Client: The target is the heme-degrading monooxygenase HmoB: MFVTMNRIPVNPEYAALFEQNFRERARLVDRMPGFIRNLVLRPQKPDQPYVVMTFWESEQHFKNWVESPEFKQGHARSGTLPREVFTGHSSLETFEVFTDSAALEATTS

The starting nanobody, numbered sequentially along its chain, is: QLQLVESGGGLVQAGGSMRLSCAASRNLNAYAVGWHRQAPGKQRELVAKILVWVTSYADSVKGRFTISRDNTKNTVYLQMNSLKVEDTAVYYCAADEFDVGLGYWGQGTQVTVSS

Predicted structure:
Amino acid sequence: MFVTMNRIPVNPEYAALFEQNFRERARLVDRMPGFIRNLVLRPQKPDQPYVVMTFWESEQHFKNWVESPEFKQGHARSGTLPREVFTGHSSLETFEVFTDSAALEATTS
Amino acid sequence: QLQLVESGGGLVQAGGSMRLSCAASRNLNAYAVGWHRQAPGKQRELVAKILVWVTSYADSVKGRFTISRDNTKNTVYLQMNSLKVEDTAVYYCAADEFDVGLGYWGQGTQVTVSS
């Protein structure tokens, strides 16, 4: 299982606009082969970023998404948000899952 | 504010090679970085793109051009081999923030391929 985390610093005054725009993008990724789930985390404090977590069956499925027309379509929609919505640059990290409690529970139960 | 500076353009004979560099003012790990080109009187077209390690190419350059990145230098490269006269254009580096979609453009570098 492959996971991406993108930390997006958003101006709290524009949170509603960001959230509305982002809901439409998440729907496009839901249709991709190997997509497991997408979680968008709202910060508990105004100086913390939003976090977009996307779970994939494999690294190759993520690669196929990035190369797809669906990625370009979702990306174009978000490109209409004004710069003032964001307080800084995003930080993207990628991970391979080395252990999964749900998989361990399934083998032991 | 992300700043992008292209370099490495110039004059080259058909069949030759050239490497373009796109130096960024900060780390590009959250960016989809692309090379675009615009010939006189034509629309700007995407030539190559990289996000993290995922690369893609326009059919017209596939097998001849290679995009790569060096995160230690905040730089993205376009290696251009087997150059043709039709590759003559101004080449632009562009970066789009992943999930965000804000776009940034460099000033462009001229590539001229002579027969």

Consultant: Every structure and outcome here is a computed prediction, with nothing measured at the bench.

Client: How does the binder fare with V54Y in CDR2 plus G103Y and Y104V in CDR3?

Consultant: It underperforms badly in silico, so the start remains the running best. Originally, V54 rests against the target's helical K63, V66 and E67, G103 grazes target R83, and Y104 hydrogen-bonds to that arginine. The variant has no reliable placement, so its contacts cannot show which swap is responsible.

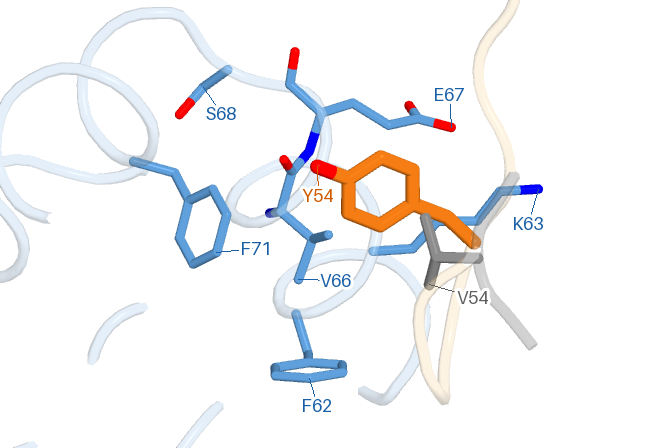
V54Y is overlaid on the earlier pose near target K63, V66 and E67, with the old side chain gray, the new orange and target residues blue. Here and below, any dashes link polar atoms that lie close in one sampled model; the text goes by what most predictions agree on, which may be fewer bonds.

Client: What about A32V in CDR1?

Consultant: That swap is predicted to improve binding and joins the running best. Alanine has no steady contact with the target, whereas valine reaches its helical F71. The extra methyl groups probably fill space beside the aromatic ring. Binder K49 also gains a hydrogen bond to the backbone of target V66.

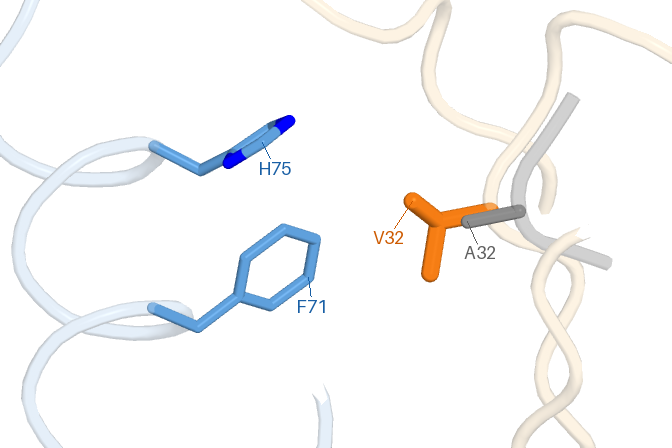
A32V is shown with target F71 and H75.

Client: And V52L, in the binder's CDR2?

Consultant: It is superior by the score and is carried forward. Valine only brushes target L92, while leucine nestles against both F62 and L92, although binder V54 gives up its own contact with F62. The longer aliphatic chain seems to span this hydrophobic patch between helix and strand.

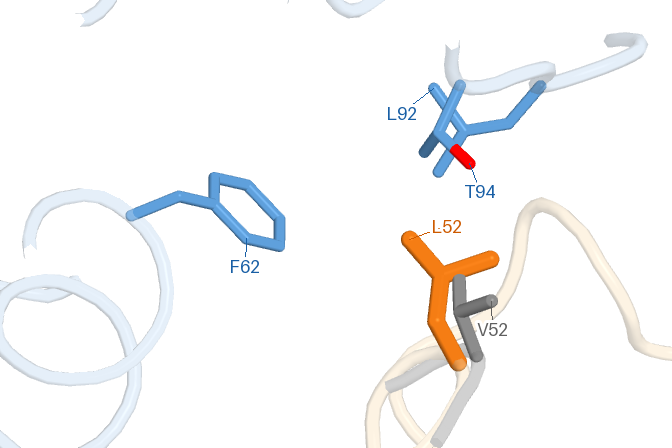
V52L is shown with target F62, L92 and T94.

Client: Suppose L52W and V54Y come together with F98Y in CDR3?

Consultant: They are predicted to weaken binding greatly and are dropped. W52 keeps target L92 but trades F62 for T94. Y54 leaves target V66 and E67 for F62 and a hydrogen bond to E59. Y98 keeps its backbone bond to target N6 and hydrogen-bonds to W65, which phenylalanine simply leans on. Binder A30, L51 and W53 lose contacts too. The added bulk may unseat the loops, but no swap is isolated here.

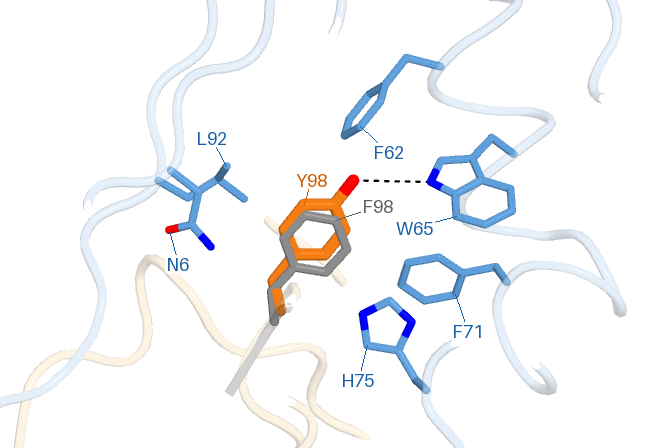
F98Y appears among target N6, W65, F71, H75 and L92.

Client: How do R26E, L51V and D99F do, with a swap in each CDR?

Consultant: This variant is inferior by the score, and the running best stands. E26 adds a hydrogen bond to target H89, but the shorter V51 loses target F71. F99 gives up aspartate's hydrogen bond to target N6 and lies against target V52 and W65, while binder E97 loses its hold on target S90. Those losses may outweigh the gains, though their shares are unclear.

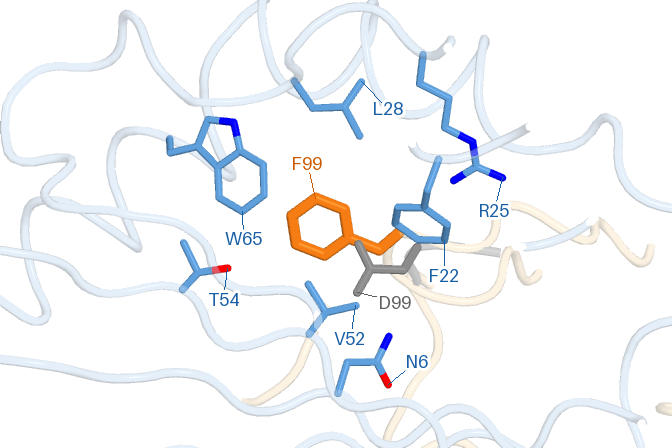
D99F appears with target N6, R25, V52 and W65.

Client: What does Y104W do in CDR3?

Consultant: Predicted binding is essentially unchanged, so tyrosine stays. Y104 lies against target R83 and hydrogen-bonds to it, whereas tryptophan finds no lasting partner. Binder A30 also slips off target L92. Apparently the tyrosine's contact with R83 contributes little.

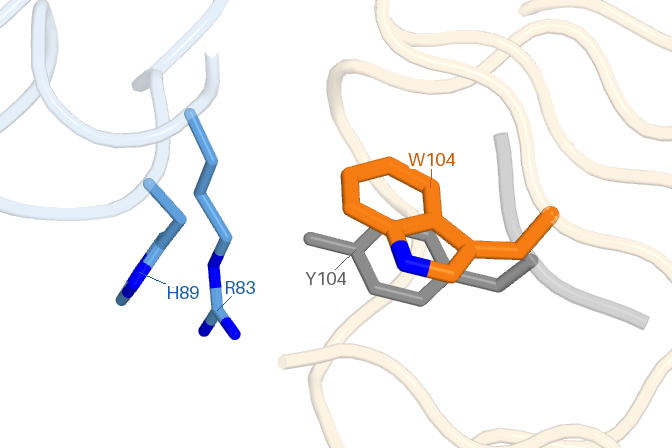
Y104W is drawn with target R83 and H89.

Client: And L102I, in the same loop?

Consultant: It comes out about level in silico and is not kept. Both isomers touch target R83 and F86, which suggests that this spot is indifferent to where the side chain branches.

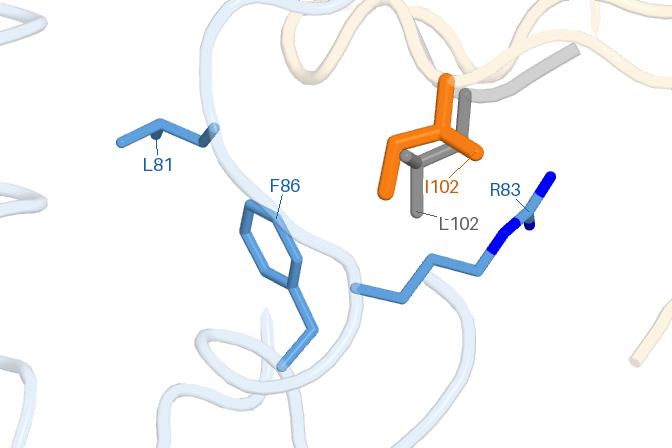
L102I is drawn with target L81, R83 and F86.

Client: What happens with L52P?

Consultant: Proline is predicted to impair binding severely, so leucine stays. Leucine bridges target F62 and L92, while this variant cannot be placed with confidence. Proline has less reach, lacks a backbone NH and restricts the chain, so it may both vacate the patch and distort CDR2.

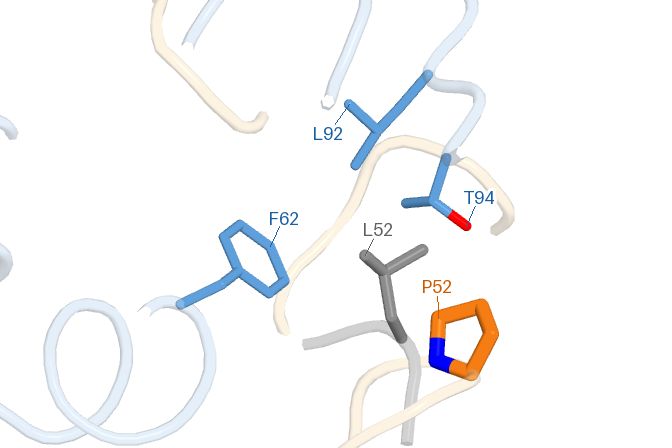
L52P is shown beside target F62, L92 and T94.

Client: How about K49R and V54M in CDR2, with G101Y in CDR3?

Consultant: The combination underperforms in silico and is set aside. Where K49 now only skims target V66 and F71, R49 hydrogen-bonds to the V66 backbone but brings its positive charge near target K72. M54 exchanges target V66 and E67 for F62. Y101 reaches target R25, G74, H75 and S78, where glycine has no stable contact. Meanwhile, binder L51 loses F71 and L52 loses F62. Charge repulsion and disturbed CDR2 packing could each offset the new contacts.

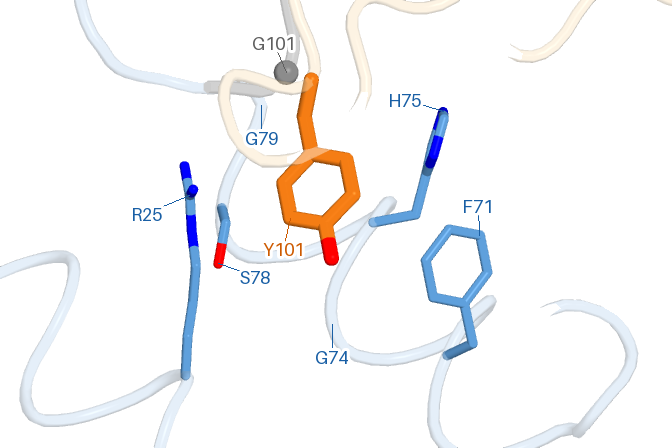
G101Y is shown among target R25, G74, H75 and S78.

Client: What comes of N29D in CDR1?

Consultant: The score hardly moves, and asparagine is retained. N29 hydrogen-bonds to the backbone of target L92. Aspartate, whose charged side chain cannot donate such a bond, makes only glancing contact, and binder A30 loses L92 as well. That bond looks dispensable.

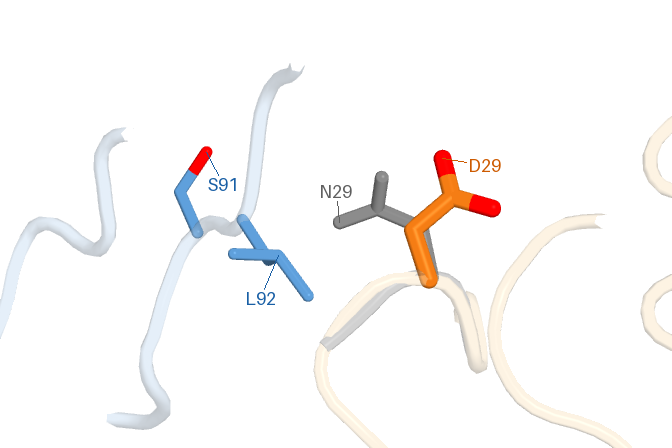
N29D appears beside target S91 and L92.

Client: And V32T, L52Y and V100Y together?

Consultant: They are predicted to diminish binding sharply, and none is kept. In the running best, V32 meets target F71, L52 meets F62 and L92, and V100 in CDR3 meets I8 and F86. The variant yields no trustworthy pose. Adding polarity or bulk at these hydrophobic sites plausibly spoils the fit, but the effects cannot be separated.

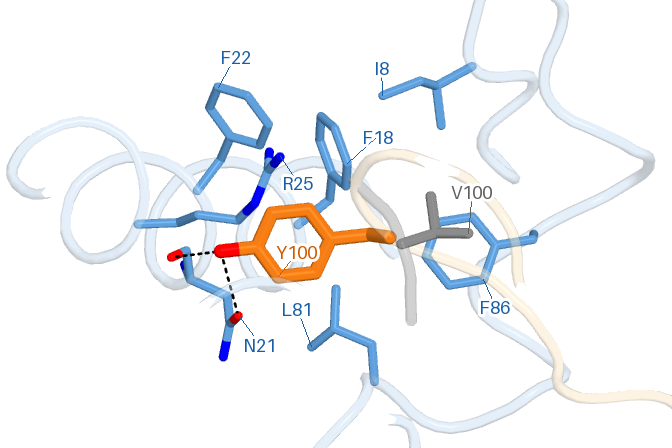
V100Y appears with target I8, F18, R25 and F86.

Client: What about L102N?

Consultant: It roughly ties the running best by the score, so leucine remains. Asparagine trades leucine's packing against target R83 and F86 for faint contact with L81 and F86. Binder V100 gains a backbone hydrogen bond to target R25, which might compensate, while A30 loses target L92.

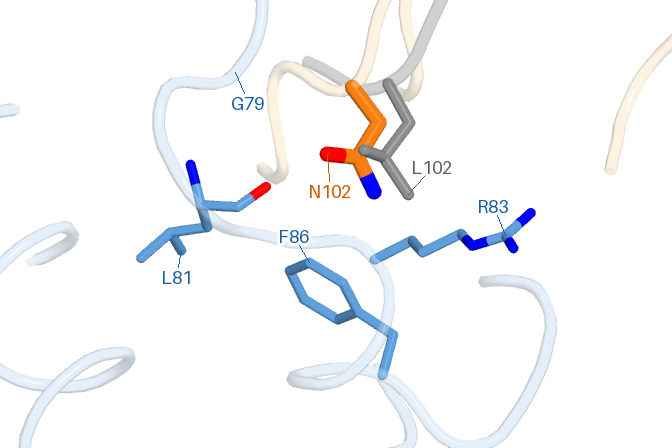
L102N is drawn with target L81, R83 and F86.

Client: How does L52Y fare alone?

Consultant: It is far inferior by the score and is discarded. Tyrosine hydrogen-bonds to the backbone of target L92 and touches T94, but abandons leucine's packing between F62 and L92. Binder L51 also loses target F71, and F98 shifts from target W65 to F62. The ring seems too large for the patch, and new hydrogen bonds do not make up for it. This swap could by itself explain the result with V32T and V100Y.

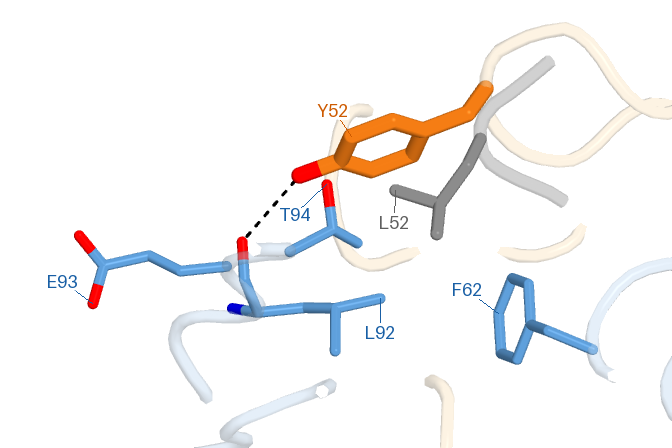
L52Y is drawn with target F62, L92 and T94.

Client: And D96E in CDR3?

Consultant: No real change in binding is predicted, and aspartate stays. D96 has no persistent contact in the running best. The longer glutamate reaches target H75, and binder L102 picks up target T80, but these additions bring no evident benefit.

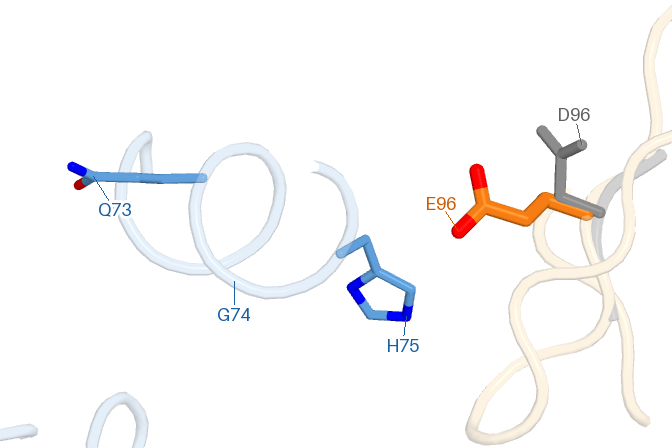
D96E is shown near target Q73, G74 and H75.

Client: What happens when K49W in CDR2 joins E97L and L102R in CDR3?

Consultant: This variant is predicted to strengthen binding and becomes the running best. W49 replaces lysine's marginal contacts with packing against target F71 and K72 and a hydrogen bond to the V66 backbone. L97 gives up glutamate's hydrogen bonds to target S90 but stays beside it and reaches F86. R102 keeps target R83 and F86 and adds a hydrogen bond to the L81 backbone.

Elsewhere, binder V32, H36 and S56 gain target H75, A76 and E67 respectively, while Y31 and Y104 lose their bonds to target H89 and R83. Broader hydrophobic contact and the removal of a positive charge near K72 may help, but the credit belongs to the set.

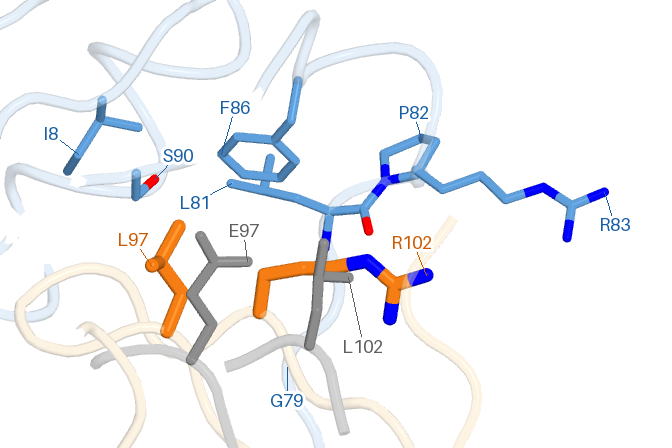
L102R and E97L are shown with target L81, R83, F86 and S90.

Client: What does D99H do on that background?

Consultant: It performs about the same in silico, so D99 is kept. Aspartate here sits against target F22 and V52. Histidine preserves both and adds a hydrogen bond to target N6. Binder H36, R102 and W105 lose contacts with target A76, R83 and S78 respectively, possibly cancelling the gain.

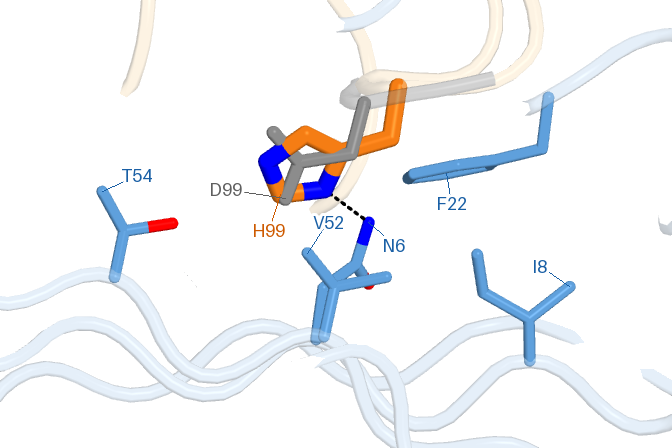
D99H appears with target N6, F22 and V52.

Client: And A30M in CDR1?

Consultant: Methionine underperforms by a wide margin in silico and is rejected. Alanine fits against target S90 and S91, whereas the variant has no dependable docked arrangement. There is probably too little room against that stretch for a long side chain.

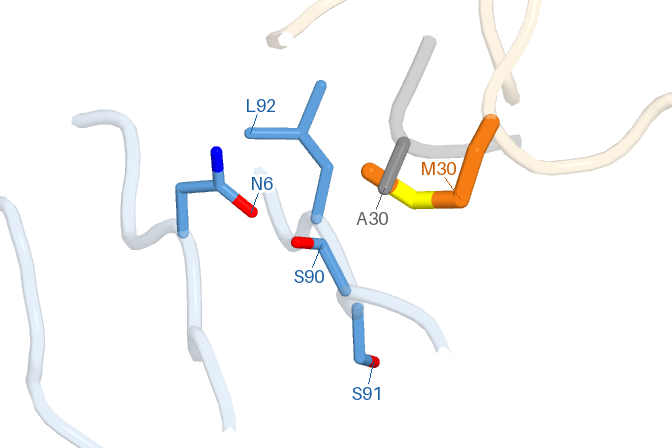
A30M appears beside target S90, S91 and L92.

Client: Which design is best overall?

Consultant: The one carrying A32V, K49W, V52L, E97L and L102R. It far outperforms the start in silico, and its interface is confidently predicted: QLQLVESGGGLVQAGGSMRLSCAASRNLNAYVVGWHRQAPGKQRELVAWILLWVTSYADSVKGRFTISRDNTKNTVYLQMNSLKVEDTAVYYCAADLFDVGRGYWGQGTQVTVSS

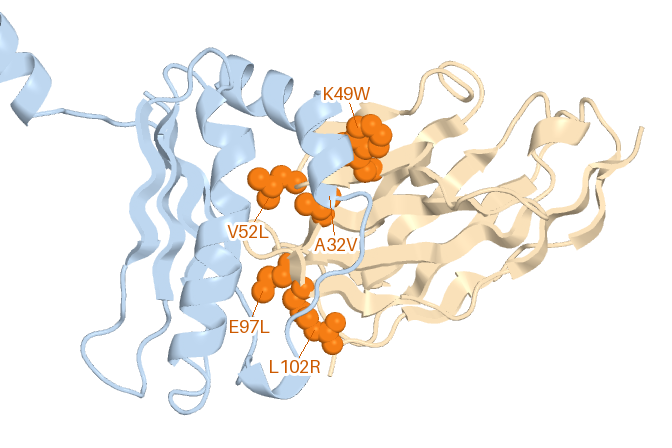
The final complex shows the target in pale blue and the binder in pale orange, with side chains that differ from the start as orange spheres.

Client: So what does this target want from a binder?

Consultant: The predictions favor hydrophobic side chains of well-matched size. The clearest cases are binder valine 32 against target F71 and leucine 52 between target F62 and L92. Around them, binder L51, W53 and V54 cover the target's helical surface from E59 to F71. As a group, the predictions also favor tryptophan at 49, leucine at 97 and arginine at 102, which combine packing with hydrogen bonds to the target's backbone.

In the modelled CDR3, aromatic F98 meets target W65 and L92, and compact V100 meets I8, F18 and F86, while their backbones bond to target N6 and R25. Neither is varied alone, so their requirements are less certain. Binder positions 29, 96, 99, 102 and 104 tolerate the single swaps tried.

The predictions argue against proline or tyrosine at binder position 52, possibly tryptophan too, and against a long side chain at 30. Larger residues at 54 and arginine at 49 are suspect, though only from combined swaps. An extra hydrogen bond appears to be a poor trade whenever it costs the packing against target F62, F71 and L92.